# A Helical Minibinder on Bacterial Peptide Deformylase

The starting design is an 81-residue minibinder of four helices, which rests against bacterial peptide deformylase mainly through helices 3 and 4. Its structures and binding outcomes, like those of every candidate below, come from computation rather than experiment.

Target: MATLDIKFLPDPILRRKARPVSRVDARIQRLLDDMLETMYASNGVGLAAPQVGISQRLIVLDIGDGPIRVVNPRLTFLGDEEELATEGCLSVPGVVGDVWRSLRILVRGLDENGRSLKLQAEGFLARAFQHEVDHLDGVLFVDKASDVRPITTEEAPEEDLEEGAPLDQTARSA

Starting design: MSEKEEEIEEIRYMIKLLERYAKAAKNSENPKERERLKKLLKKALDKNPDIGQFIYAAMAEDPESAIKFLKRVLKRAEEKQ

The predicted pose of the binder on its target:
């Protein structure tokens, strides 16, 4: 497995509609594995193929329950409930924004073996799927966010702080 | 201490804060503790922008998913050590 170069705005591939994959072969399987390694190396929860310069309908995710690989993903919204939450993106570094997403979805597509995949996702997993599938249509979270803002790394004002680090600098008292 | 060991310790700290936050969220009798932990979590995440930009969403909506994500990140960091 190898890491791939992540593309950042304003790279035009991020705005292109990705093409469907006609067959899941060894090349696609290797690409899905490389996408997963790239996602893990970047501490991401998901990655879409356009983000690594490949205009094909491939996504990978792992919210902590193990990897999911989907080829030609298609989403169906289940109900009309939505949640607002903050999102970020590897391809738009240094900013976050609040995005409304459907709470529940049905995901269809093919798995890494070319077999039919059907899963129901909700909450954070549903959000991640919607975020990654948007990439396949050239849509970024900044297009949908109400309040795109930088991630600040400035020192917070000194307010009452119990302690900063879990290293427990005070644990030496014993 | 190596840069990698410091990263591992920061991830462990964030997991600990999230676990306390999730516990406080279930126990609605501690709203001030919830807000305090939320401030500490935001401060820790602002210092570590390389750790998944999605974690902010999970903090607000599903702390258990944020915990699972950070444990994945921790496991990878420990394996590369």
């Amino acid at each position: 497995m190898a890491t791939l170069d992540i593309k950042f705005l304003p790279d035009p591939i991020l705005r292109r509609k990705a093409r469907p994959v006609s067959r899941v072969d060894a090349r696609i399987q290797r690409l899905l594995d490389d996408m997963l390694e790239t996602m893990y190396a970047s501490n991401g929860v998901g990655l879409a193929a356009p983000q690594v310069g490949i205009s094909q309908r491939l996504i990978v995710l792992d919210i902590g329950d193990g990897p999911i690989r989907v080829v030609n993903p298609r989403l169906t919204f289940l109900g009309d409930e939505e949640e607002l939450a903050t999102e970020g993106c590897l391809s738009v570094p240094g900013v976050v924004g609040d995005v409304w997403r459907s709470l529940r979805i049905l995901v269809r597509g093919l798995d890494e073996n070319g077999r039919s995949l059907k899963l129901q996702a909700e909450g954070f997993l549903a959000r991640a799927f919607q975020h990654e599938v948007d990439h396949l249509d050239g849509v970024l979270f900044v297009d949908k966010a109400s309040d795109v803002r930088p991630i600040t790394t400035e020192e917070a004002p000194e307010e009452d702080l119990e302690e900063g680090a879990p290293l427990d600098q005070t644990a030496r008292s014993a | 201490m190596s840069e990698k060991e410091e990263e591992i310790e920061e991830i462990r700290y964030m997991i600990k804060l999230l676990e306390r936050y999730a516990k406080a969220a279930k126990n609605s009798e501690n709203p001030k503790e919830r807000e305090r932990l939320k401030k500490l979590l935001k401060k820790a995440l602002d210092k570590n922008p390389d750790i998944g930009q999605f974690i902010y969403a999970a903090m607000a909506e599903d702390p258990e998913s944020a915990i699972k994500f950070l444990k994945r990140v921790l496991k990878r960091a420990e394996e590369k050590q």

On binder helix 3, Gln53 lies against the target's Gly88 and Ile151, Phe54 against Val45, and Ala58 against Phe124. Helix 4 sets Phe69 on the target's Asn43 and Val45, while its Lys68, Arg72 and Arg76 face the acidic Asp65, Asp62 and Glu37. Helices 1 and 2 reach the target's C-terminal stretch.

Each candidate adds substitutions to the current lead, initially this design, and is compared with it.

## The face of helix 3

The first candidate is F54A/A57D. Binder Phe54 covers the target's Val45, and Ala57 sits against Thr86, sharing a backbone hydrogen bond. Owing to these substitutions, the complex is predicted to weaken greatly. No reliable pose emerges. Removing a large hydrophobic ring and pushing a carboxylate into a close contact could each be costly.

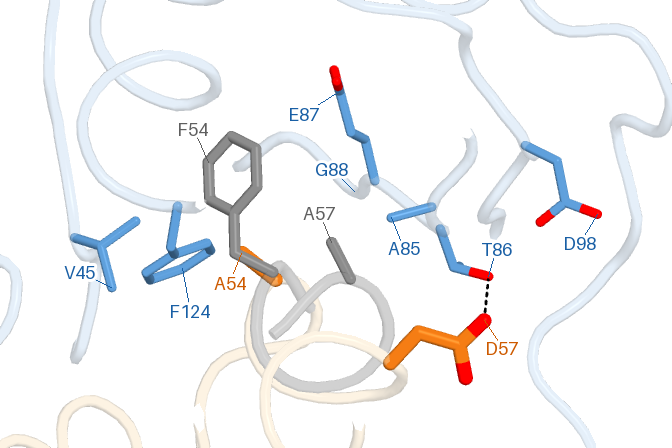
F54A/A57D near the target's Val45, Thr86 and Phe124, with old side chains gray, new ones orange and target residues blue. Here and below, any dashes link polar atoms that lie close in one sampled model; the description keeps to bonds found in a majority of the models.

In R36K/G52V/Y56F, only Tyr56 has a steady partner, the target's Thr86. Given these changes, the variant is expected to roughly equal the current lead, which stays. Phe56 still rests on Thr86, Lys36 grazes the target's Leu161, and Val52 finds no partner. The tyrosine hydroxyl appears dispensable.

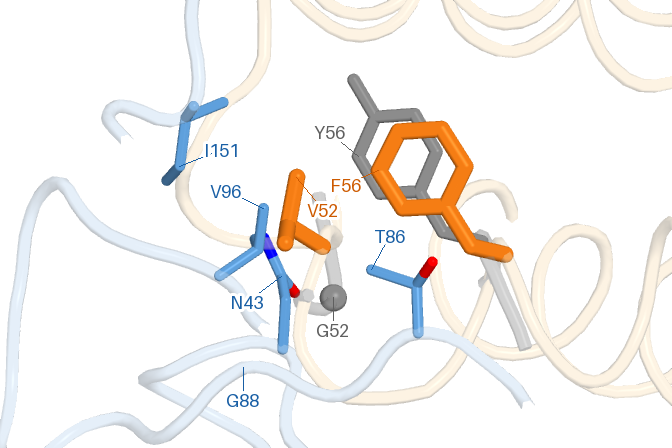
Y56F and G52V with the target's Asn43, Thr86 and Ile151.

K39R/D50E/F54I alters Lys39, which has no steady contact, Asp50, which brushes the target's Asn43, and Phe54 over Val45. This variant is predicted to engage the target less strongly than the current lead. Its placement is uncertain. Two changes conserve charge, so suspicion falls on isoleucine, which is hydrophobic but lacks the ring's reach.

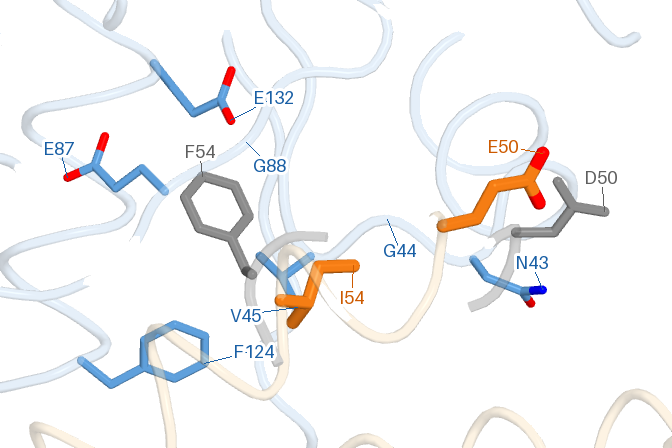
F54I and D50E beside the target's Asn43, Gly44 and Val45.

## The flanking helices

E9W/L40R/R76K changes Glu9 and Leu40, which lightly touch the target's C-terminal stretch, and Arg76, which forms a salt bridge with the target's Glu37 and a hydrogen bond to the Tyr40 backbone. With these substitutions, the modelled complex weakens and has no dependable pose. Lysine keeps the charge but may not bridge both partners as a guanidinium can, although the other changes may also contribute.

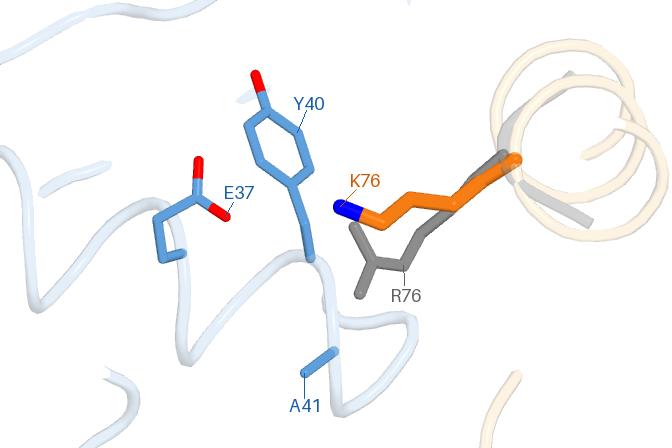
R76K facing the target's Glu37, Tyr40 and Ala41.

In Y13F/E61R, Tyr13 starts out lying along the target's Gly164, Ala165 and Pro166, and Glu61 sits close to the like-charged Glu83. Given this pair, the variant is expected to fall short of the current lead. No trustworthy pose explains why. Reversing the charge should ease repulsion, so the lost hydroxyl or arginine's bulk may outweigh that benefit.

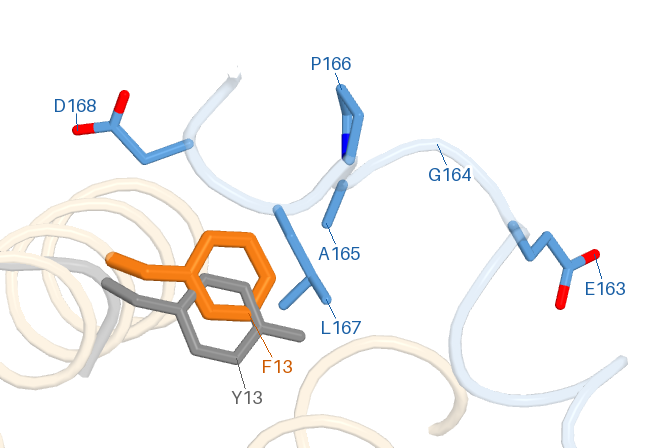
Y13F alongside the target's Gly164, Ala165 and Pro166.

Y13G/R76K removes that same tyrosine side chain and again replaces the arginine paired with the target's Glu37. The variant is predicted to engage the target far less strongly than the current lead. It finds no settled position. Glycine offers no ring to pack on proline and tends to loosen helices, which may compound any cost of Lys76.

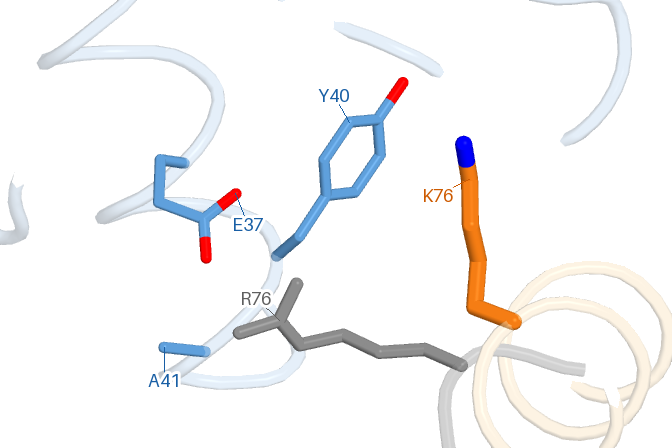
R76K with the target's Glu37, Tyr40 and Ala41.

## Helix 3 along the Glu83–Leu90 segment

A60S/E61V replaces Ala60, which has no steady partner, and Glu61, the acid beside the target's Glu83. Owing to this pair, the computed complex strengthens greatly, and the candidate becomes the current lead. Ser60 packs against the target's Ala85 and Thr86 and hydrogen-bonds to the Thr86 backbone, while Val61 meets Phe124. Binder Tyr56 leaves Thr86, and Arg76 leaves Ala41. The gain plausibly combines a new polar anchor with hydrophobic contact in place of repulsion, though the shares cannot be separated.

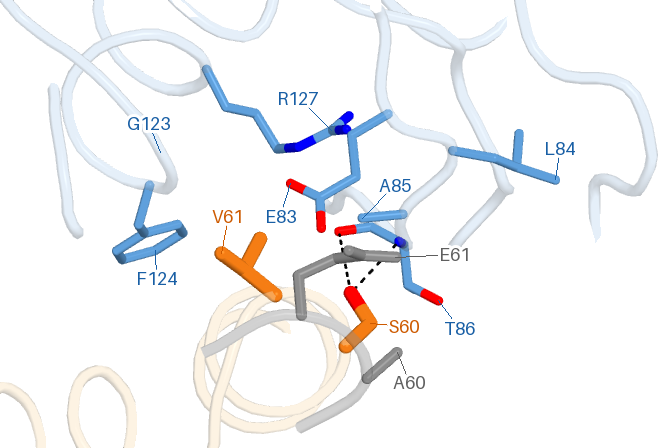
A60S/E61V among the target's Glu83, Ala85, Thr86 and Phe124.

Next comes K39R/Q53M/Y56L. Lys39 is free of contacts, and Tyr56 now rests on the target's Ile151. Gln53 packs on the target's Gly88 and Ile151 and hydrogen-bonds to the Cys89 and Val95 backbones. Given these substitutions, the variant is expected to surpass the current lead, and it takes over. Met53 gives up the hydrogen bonds but fits against Gly88, Cys89 and Ile151. Leu56 only skims Thr86, and Arg39 touches nothing steadily. A flexible nonpolar chain may suit this site better than an amide, although all three changes arrive together.

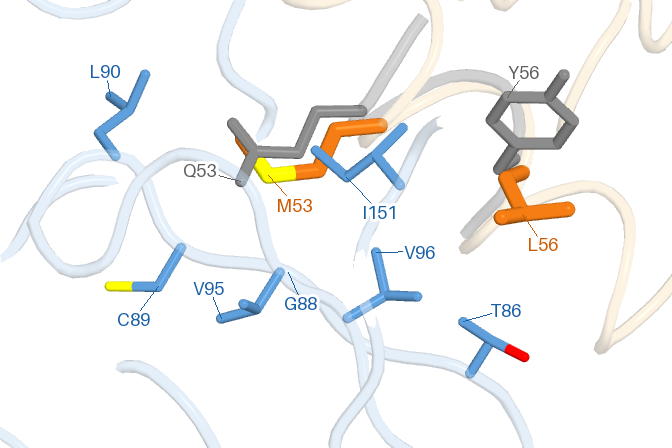
Q53M and Y56L near the target's Gly88, Cys89 and Ile151.

## The margins of the interface

D50E/M59F alters two helix 3 residues that lack steady target contacts in the current lead. This variant is predicted to engage the target about as strongly, and is not kept. Neither new side chain gains a partner. Since Glu50 is tolerated here and Arg39 belongs to the lead, F54I looks more responsible for the earlier K39R/D50E/F54I result.

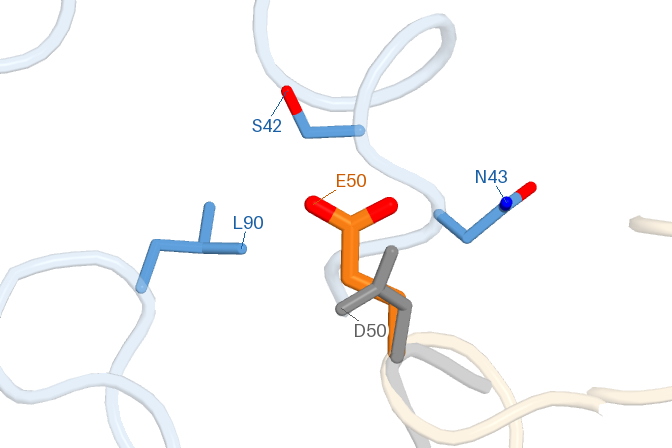
D50E near the target's Ser42, Asn43 and Leu90.

P31K/E35R puts positive charges at two helix 2 positions with no steady partners. With this pair, the modelled complex holds about as before, and the lead is unchanged. The pose shifts, but neither residue engages the target. Added charge seems to offer little without an acid to pair with.

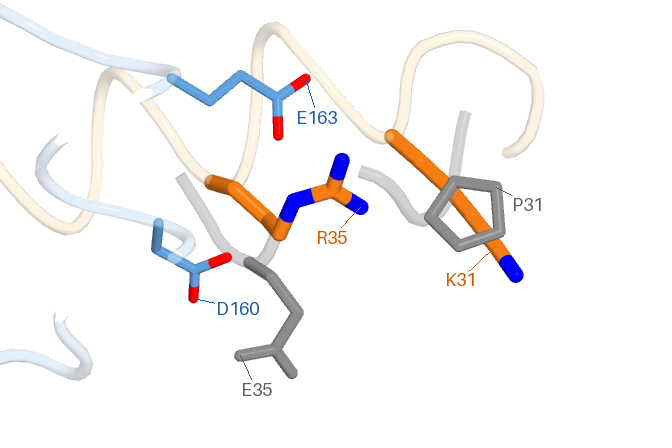
P31K/E35R with the target's Asp160 and Glu163.

K16E/R20I acts on helix 1, where Lys16 grazes the target's Gly164 and Arg20 forms a salt bridge with Glu163. Given these changes, the variant is expected to fall far short of the current lead. No convincing pose is found. Losing the bridge and adding an acid beside an already acidic stretch probably turns attraction into repulsion.

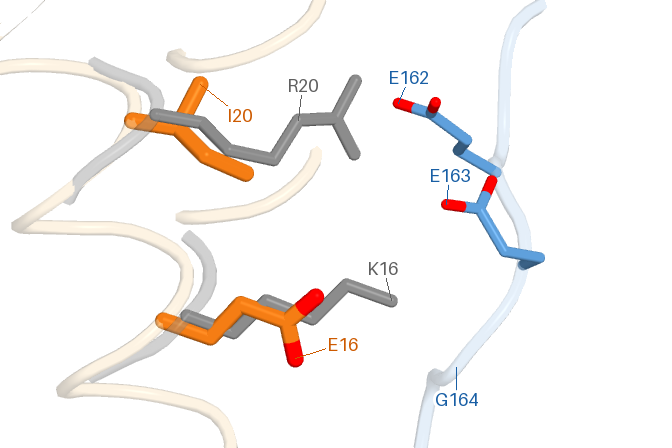
K16E/R20I, laid onto the earlier design's pose, near the target's Glu162, Glu163 and Gly164.

In D46R/D50E/K75R, Asp46 brushes the target's Thr152 and Thr153, while the other two have no steady contact. The variant is predicted to engage the target about as strongly as the current lead, which remains. In a shifted pose, binder Arg46 lies against Glu155 and Leu56 against Glu154, while Glu50 and Arg75 make glancing contacts. These peripheral gains may be too exposed to matter.

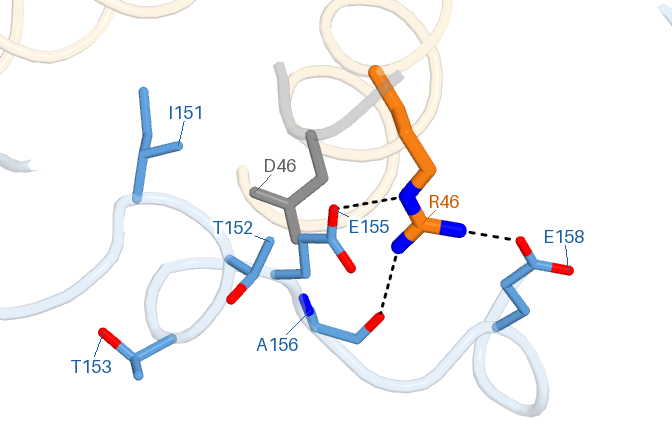
D46R near the target's Thr152, Thr153 and Glu155.

## The central contacts of helices 3 and 4

K42L/K47E/F54T changes Lys42, which skims the target's Thr153, the unpartnered Lys47, and Phe54, now nestled among the target's Asn43, Gly44, Val45 and Leu90. Owing to these substitutions, the complex is predicted to weaken sharply. Its geometry cannot be assigned with confidence. Small, polar threonine probably leaves the ring's site unfilled, though losing two lysines near an acidic target may also count.

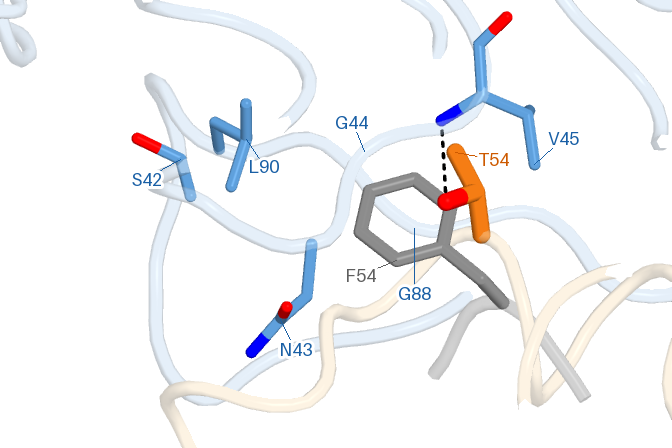
F54T amid the target's Asn43, Gly44, Val45 and Leu90.

M53R/R72L replaces the methionine on the target's Gly88, Cys89 and Ile151, along with Arg72, which packs on the target's Tyr40, Asp62 and Gly64 and hydrogen-bonds to the Gly44 and Asp62 backbones. Given this pair, the variant is expected to trail the current lead by a wide margin. Arg53 trades Ile151 for Leu90, and Leu72 loses Tyr40 and both hydrogen bonds. Binder Ser60 also lets go of Thr86. Charge in a largely nonpolar site and the loss of backbone anchoring are both plausible causes.

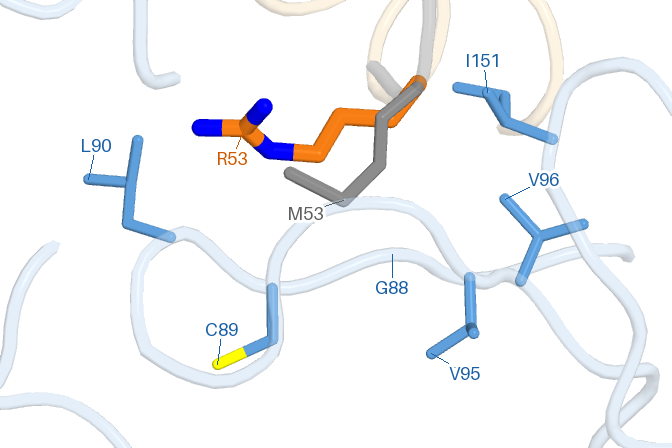
M53R near the target's Gly88, Cys89, Leu90 and Ile151.

F54T/V61E/R72N alters the ring over the target's Val45, the valine on Phe124 and the arginine holding the Gly44 and Asp62 backbones. This variant is predicted to engage the target much less strongly than the current lead. No credible pose remains. Lost packing, renewed repulsion from the target's Glu83 and asparagine's short reach could all contribute.

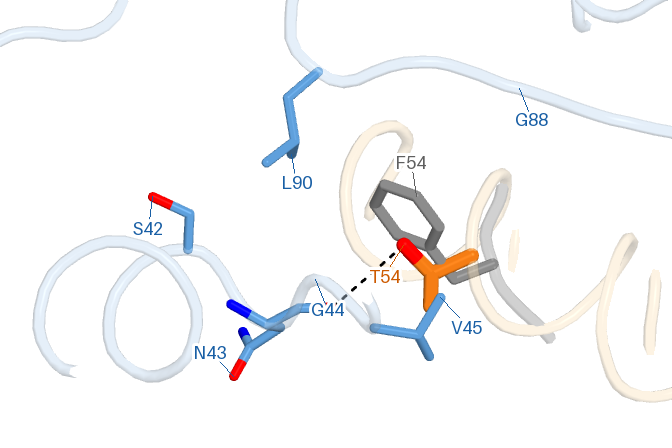
F54T beside the target's Gly44, Val45 and Leu90.

In E10D/R36Y/S60G, Glu10 and Arg36 only graze the target's Pro166 and Leu161, whereas Ser60 packs on Ala85 and hydrogen-bonds to the Thr86 backbone. With these substitutions, the computed complex weakens greatly. The pose moves, and none of the new residues holds a steady contact. The missing serine hydroxyl is the likeliest cause, though it is not tested alone.

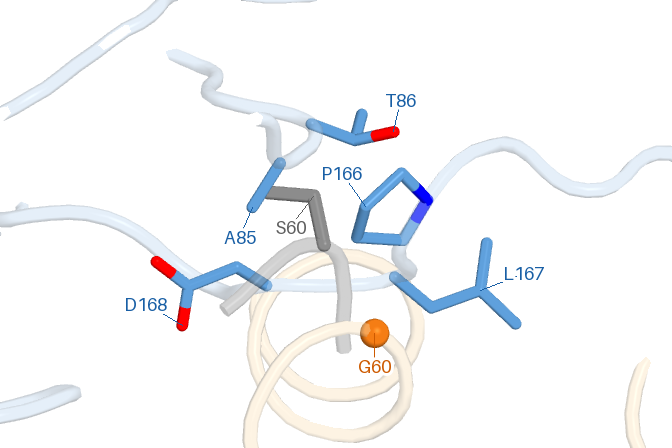
S60G with the target's Ala85 and Thr86.

## The assembled interface

The best design carries K39R/Q53M/Y56L/A60S/E61V. It is predicted to bind far better than the starting design, with a confidently modelled interface.

Final design: MSEKEEEIEEIRYMIKLLERYAKAAKNSENPKERERLKRLLKKALDKNPDIGMFILAAMSVDPESAIKFLKRVLKRAEEKQ

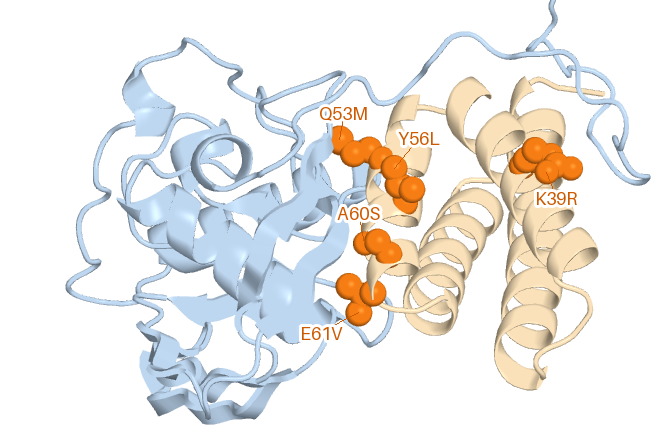
The final complex, with the target pale blue, the binder pale orange and side chains that differ from the start as orange spheres.

The predictions favor a hydrophobic face on binder helix 3: a flexible nonpolar residue at 53 against the target's Cys89 and Ile151, an aromatic ring at 54 over Val45 and Leu90, and a compact nonpolar residue at 61 on Phe124. Beside them, a small hydrogen-bond donor at 60 suits the target's Thr86 backbone.

Around this center, they favor keeping binder Arg72 for the Gly44 and Asp62 backbones, Arg76 for Glu37, and Tyr13 and Arg20 for the C-terminal stretch. Binder Lys68 and Phe69 also hold their contacts, but are never varied.

The changes to avoid are smaller residues at 54, charge at 53, 57 or 61, glycine at 13 or 60, and acids facing the target's acidic tail. Substitutions at the margins, such as 31, 35, 46 and 50, bring little predicted benefit. Because every candidate combines substitutions, each single-position preference remains an inference.